Side-chain requirements of a nanobody against a Nitrosomonas phage tail assembly chaperone

The surface covered by the nanobody was a largely helical patch of a phage tail assembly chaperone from Nitrosomonas, where aromatic and aliphatic side chains lay among polar and acidic ones. Nothing was measured in the laboratory: all structures were computed, and every effect was judged from the modelled interface.

Target sequence: MFKIEQQKTVIWPVPVSIPRDGGRITRSTFDAEFELLPQNEFTAIYQQDGGNDEDLLRRVLVGWQGVADPDGDPFDYSEERRELLIGIPYVRTALVSAYLDCSFGKAAARKN

Starting nanobody sequence: QVQLVESGGGLVQAGGSLRLSCAVSGRTDSNYTMGWFRQAPGKEREFVAGIHWRVGLTYVADSAKGRFTISRDNAKNSVYLQMDSLKPEDTALYYCAADTTPSLRPKPSASEYDYWGQGTQVTVSS

A model of the two together, with the target as the first chain:
């Protein structure tokens, strides 16, 4: 039986591909807390003038776990720190990809 | 590497219809933006329509609104451009393009696309 859930957020893994010297890639994963949007709200973000991925993430990224600053200390979620993360292109790309997996389902988009 | 092959071009009278197809291969995920562009002789390559593969968000240039529809078929790994109410001004070489960055924003600039097909000619006679 499918049940419409009252909960508004989901904790979801975000695999990040981090560029390193010499063209190497380091992979690391943190957990994001995403608010899952109804389709009409999702579409409206991109149909507004100047709509972009940062606006999506400002709306849906509402927490995280497993993020550290350069000194290795926890980099706890805040709206100011969210702006720092989404400003990093490879982090923003990872967050968008993870949100799409979480919200739209991975297997349906690849093959039907 | 993504490979794109267009088909479906041809000669058609004004007011007629054509459906262009773009077969996509080498794709490893669904976070692609696909675009149709066109280039008439002596003109710059011009955005026609775009679609995000996974979510189906579409964008259509003003010159094509109401006449052209972009769509995709996941089972066939193909993107389509349905062109109705064709005008002589629509005569051009039509290109399929792909950008593999997982971004959902509109991408009307050709410089944002890394992969291109060879094009299919559409000729609309008056």
């Amino acid at each position: 039986m499918f049940k419409i859930e009252q909960q508004k957020t989901v904790i979801w893994p975000v695999p990040v591909s981090i560029p390193r010297d010499g063209g190497r890639i380091t992979r690391s994963t943190f957990d994001a807390e995403f608010e899952l949007l109804p389709q009409n709200e999702f579409t409206a973000i991109y149909q507004q003038d100047g709509g972009n991925d940062e606006d999506l993430l400002r709306r849906v990224l509402v927490g995280w776990q497993g993020v550290a600053d350069p000194d290795g200390d926890p980099f706890d979620y805040s709206e100011e720190r969210r702006e720092l993360l989404i400003g990093i292109p490879y982090v923003r790309t990872a967050l968008v990809s993870a949100y799409l997996d979480c919200s739209f389902g991975k297997a349906a988009a690849r093959k039907n | 590497q993504v490979q794109l092959v267009e088909s479906g071009g041809g000669l058609v009278q004004a007011g007629g219809s054509l459906r262009l197809s773009c077969a996509v291969s080498g794709r490893t995920d669904s976070n692609y933006t696909m675009g149709w562009f066109r280039q008439a002789p002596g003109k710059e390559r011009e955005f026609v329509a775009g679609i995000h593969w996974r979510v189906g968000l579409t964008y259509v240039a003003d010159s094509a609104k109401g006449r052209f529809t972009i769509s995709r078929d996941n089972a066939k790994n193909s993107v389509y451009l349905q062109m109705d109410s064709l005008k002589p001004e629509d005569t051009a070489l039509y290109y399929c393009a792909a950008d593999t960055t997982p971004s959902l924003r509109p991408k009307p600039s050709a410089s944002e696309y890394d992969y291109w097909g060879q094009g299919t000619q559409v000729t609309v006679s008056s």

Residues were numbered sequentially along each chain, without an antibody numbering scheme. At the start, binder V55 and L57 in CDR2 and L104 in CDR3 together covered target F42, T43, Y46, L100 and F104. Binder P102 lay on target T93, and both the side chain of S103 and the backbone of L104 hydrogen-bonded to target D53. Each step mutated the template, meaning the best design up to that point.

For the first variant, carrying D29F and N31T in CDR1 and R54Y in CDR2, the predicted affinity declined. Binder D29 had made no stable contact, but N31 had hydrogen-bonded to target S97, and R54 had lain against L100 while forming a salt bridge with D101. The variant could not be placed reliably on the target, and no one mutation could be blamed.

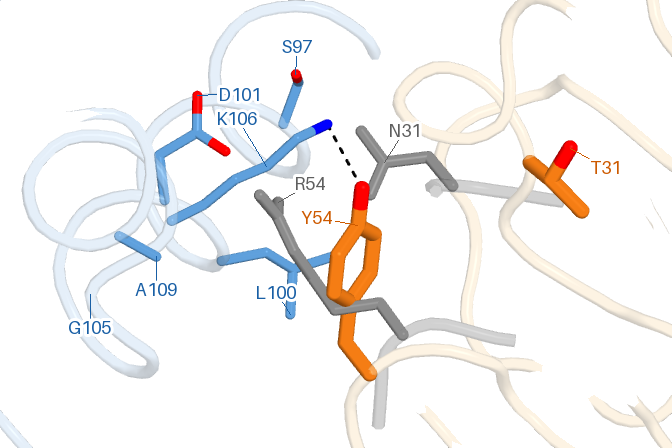
R54Y and N31T near target S97, L100 and D101, with old side chains in gray, new ones in orange and target residues in blue. Each close-up shows one of several predicted models, with close polar atoms joined by dashes; the discussion ignores those that don't recur across predictions.

The T101N change in CDR3 seemed to hurt predicted binding severely. The threonine had only grazed target T93, and the asparagine variant had no dependable binding mode. So light a contact hardly explained the loss, although the β-branched threonine may have helped to shape the loop.

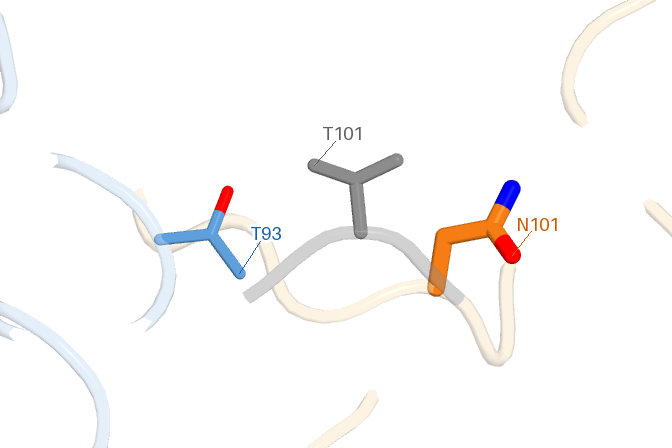
T101N beside target T93.

The binder was next changed by N31T alone, with essentially no net effect on predicted binding. The hydrogen bond to target S97 disappeared, while binder Y32 settled against target L100 and the backbone of R105 bonded to D53. These gains may have offset the loss. The starting design remained the template.

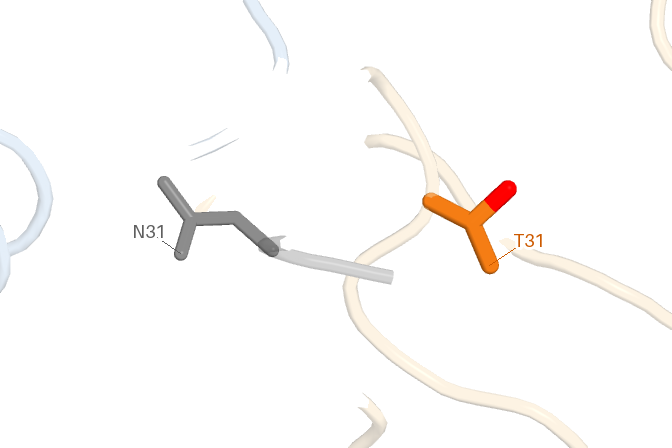
N31T, with the earlier binder superimposed on the new pose.

With S103N in CDR3, the nanobody likely ranked below the template as a binder. The serine had hydrogen-bonded to target D53, and no trustworthy complex emerged with asparagine. An amide can also donate to a carboxylate, so the site probably depended on the short reach of the hydroxyl.

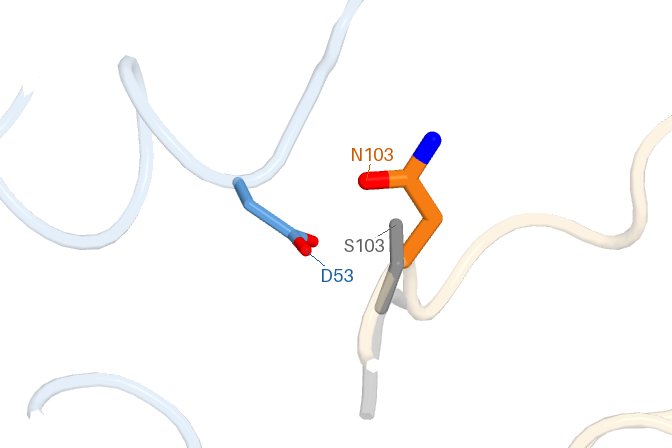
S103N beside target D53.

What R54Y, R105N and S111G together did to predicted binding was strengthen it. Binder Y54 gave up the salt bridge to target D101 and only brushed F104. In CDR3, the arginine at 105 had loosely skirted target Y46 and G51 to D53, whereas the asparagine nestled against N52 and D53 and hydrogen-bonded to the D53 backbone. Position 111 made no lasting contact in either form. The closer polar fit was a plausible cause, though not an isolated one, and all three mutations entered the template.

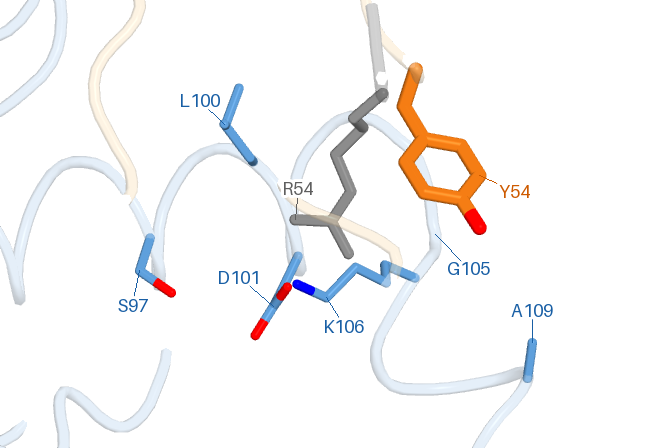
R54Y near target S97, L100, D101 and A109.

For the N105L variant, the computed affinity fell steeply, and its placement became uncertain. Leucine is close to asparagine in size but cannot form the side-chain hydrogen bond to the backbone of target D53. This polar edge appeared to accommodate arginine or asparagine better than a hydrocarbon.

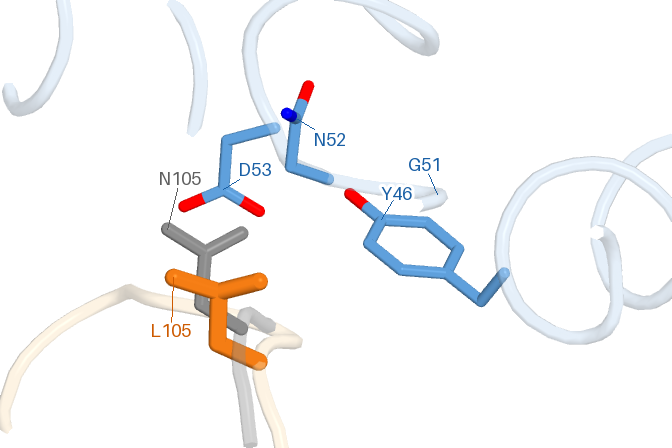
N105L among target Y46, G51, N52 and D53.

The paired Y54L and S103R changes seemed to do great harm to predicted binding, and no convincing complex was obtained. Binder Y54 had been only lightly engaged with target F104, whereas S103 had bonded to D53. Arginine might have paired with that aspartate, but was perhaps too long for the space. The leucine's share remained unknown.

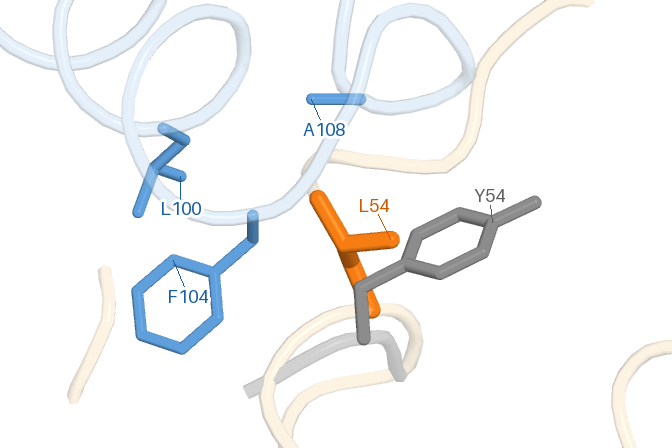
Y54L near target L100, F104 and A108.

The template was then altered by D29R, L57F and S103R, and a large predicted impairment followed. Binder D29 had by now formed a salt bridge with target R110, which charge reversal would abolish. L57 had rested on target T43 and Y46, and S103 had bonded to D53. With all these sites disturbed and no reliable pose, the causes could not be separated.

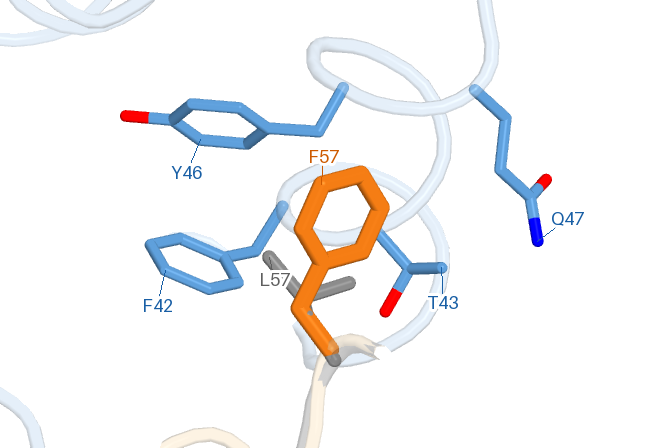
L57F near target F42, T43, Y46 and Q47, with the variant superimposed on the earlier pose.

With N31T, tried again on the current template, the nanobody was predicted to rank higher as a binder. Here the asparagine had merely skimmed target S97 and L100, and the threonine made no persistent contact. There was no longer a hydrogen bond to forfeit, which may explain the difference from the earlier attempt, but the contacts did not account for the gain itself. T31 was retained.

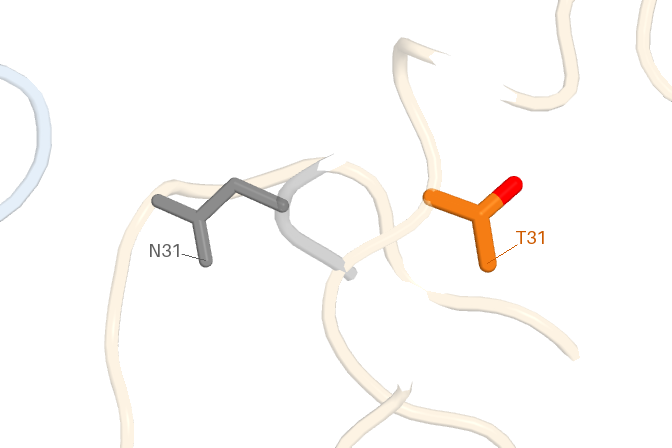
N31T, with the preceding template overlaid on the new pose.

What D29F did to modelled binding was weaken it. The aspartate had lightly touched target K106, while the phenylalanine found no stable partner. The nanobody shifted, and its Y32 left target L100. An acid at this position may have been useful for its loose attraction to the target's basic C-terminal region.

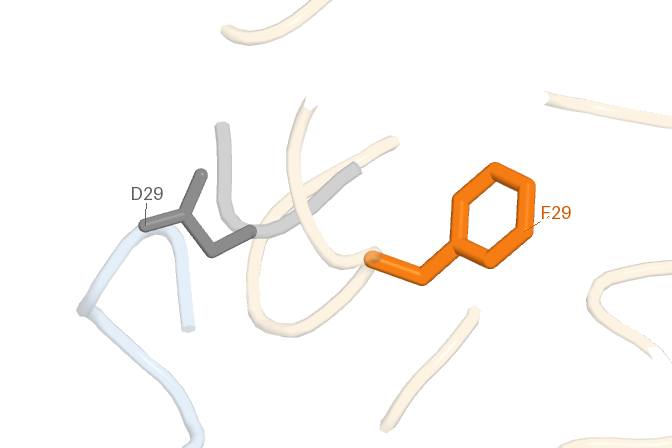
D29F, with the earlier binder superimposed on the new pose.

For the variant combining L57V, S103L and L104F, the expected affinity dropped sharply. Binder L57 had covered target T43 and Y46, S103 had bonded to D53, and L104 had sat among F42, Y46 and L100. The mutations shortened the first side chain, removed the hydroxyl of the second and enlarged the third. Any of these could explain the absence of a well-defined complex.

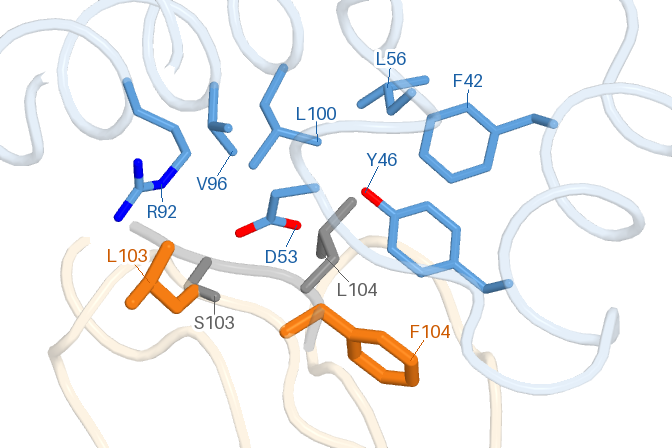
L104F and S103L near target F42, Y46, D53 and L100, with the variant superimposed on the earlier pose.

The Y32K, L57G and S103R changes appeared to damage predicted binding heavily, leaving the pose unresolved. Binder Y32 in CDR1 had lain against target L100 and K106 and hydrogen-bonded to the latter, so a lysine there would have faced a like charge. Glycine removed the side chain covering target T43 and Y46, and the serine bonded to D53 was again replaced. Their individual effects could not be distinguished.

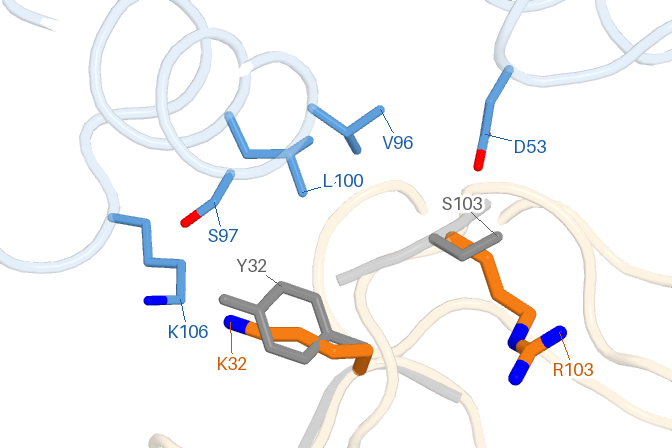
Y32K and S103R near target D53, L100 and K106, with the variant superimposed on the earlier pose.

CDR3 was next changed by D99L, and the predicted result was enhanced binding. Neither side chain held a contact with the target, but the nanobody moved. The backbone of binder T58 bonded to target Q47, Y59 leaned on the same residue, and L104 reached L56, while N105 lost its hold on N52 and D53. The leucine presumably acted indirectly, through the conformation of the loop, and was carried forward.

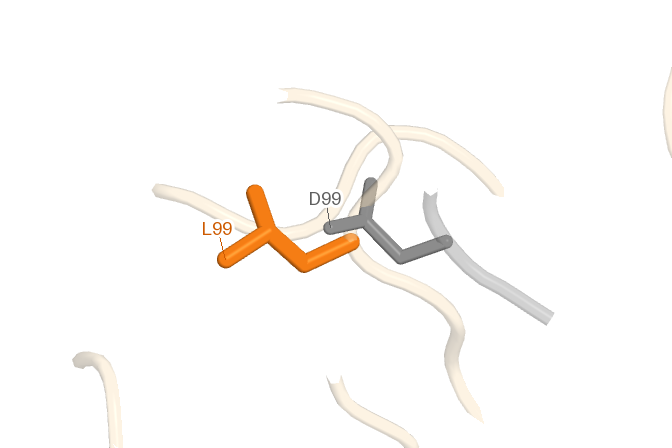
D99L in CDR3 of the binder.

With Y32E, the nanobody likely ranked far below the template as a binder, and it could not be positioned with any certainty. The tyrosine had covered target L100 and hydrogen-bonded to N112. Since the variants with lysine and glutamate both fared badly, loss of the ring beside L100 was a more economical explanation than the sign of the charge.

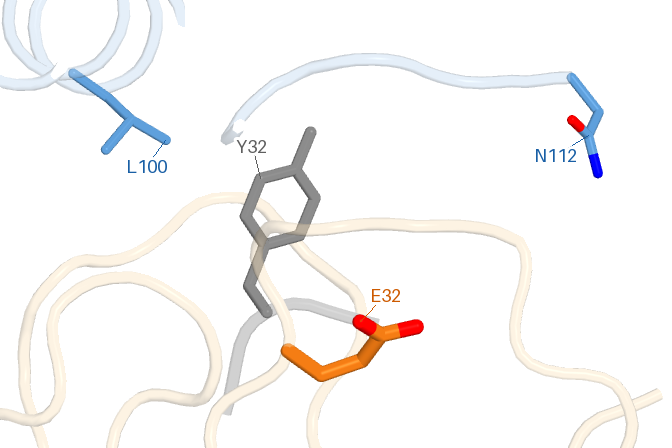
Y32E beside target L100 and N112.

What D29L and P102T did to predicted binding was weaken it greatly. Binder D29 had grazed target K111, and the leucine engaged nothing consistently. P102 in CDR3 had spanned target T93 and S97, whereas the threonine kept only S97. In the shifted pose, binder N105 regained its contacts with target N52 and D53, but Y32, Y59 and L104 parted from target L100, Q47 and L56, respectively. Loss of the acid, of proline's rigidity or of both may have been responsible.

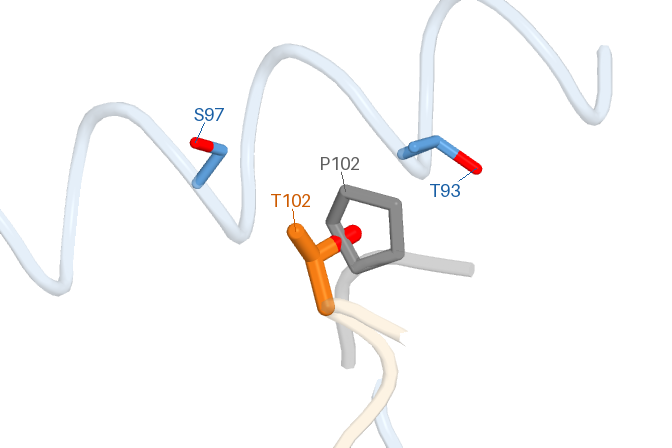
P102T beside target T93 and S97.

For the variant with H52S in CDR2 and A110E in CDR3, the predicted affinity improved. Neither position contacted the target stably before or after. Binder Y54 came to rest on target L100, while L104 left L56 and K107 lost a hydrogen bond to the backbone of G51. The smaller serine may have let the nearby tyrosine settle, but the contacts gave no firm explanation. Both mutations were kept.

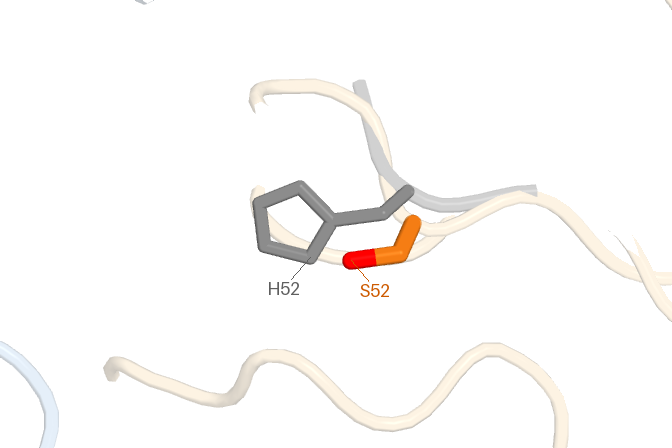
H52S in CDR2 of the binder.

This last template was the best design overall. It carried N31T, H52S, R54Y, D99L, R105N, A110E and S111G, had a confidently modelled interface, and was predicted to bind far better than the starting nanobody.

Final nanobody sequence: QVQLVESGGGLVQAGGSLRLSCAVSGRTDSTYTMGWFRQAPGKEREFVAGISWYVGLTYVADSAKGRFTISRDNAKNSVYLQMDSLKPEDTALYYCAALTTPSLNPKPSEGEYDYWGQGTQVTVSS

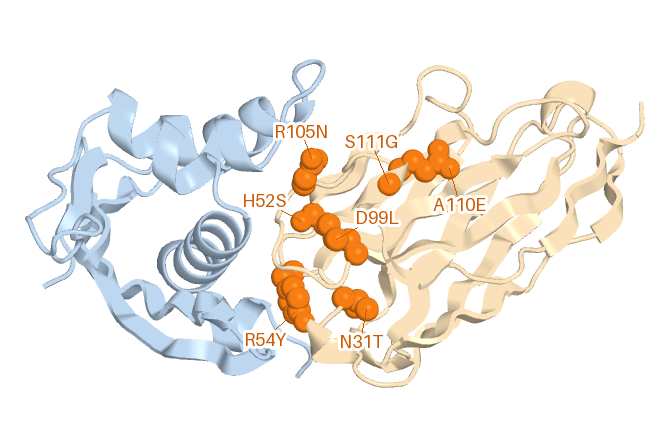
The final complex, with the target in pale blue, the binder in pale orange and side chains differing from the start as orange spheres.

Taken together, the predictions favored a hydrophobic core with a closely fitted polar edge. Binder L104 lay among target F42, Y46, V96 and L100, with V55 on F42 and F104 and L57 on T43 and Y46. These aliphatic residues were present in every template, although none was tested alone. Around them, Y54 covered target L100 and A109, Y59 met Q47, P106 met Y46, and the compact T101 and P102 rested on T93. Target D53 was best served by a small hydroxyl at binder position 103 and by backbone hydrogen bonds from 104 and 105, with a polar side chain preferred at 105.

The predictions also favored keeping the acid at binder position 29 and the aromatic ring at 32, even though neither was among the final contacts. They argued against larger residues at 103, asparagine at 101, leucine at 105, a charge at 32 and a hydrophobic residue at 29. The starting polar links to target S97 and D101 appeared dispensable, and several predicted gains came from positions that made no steady contact with the target.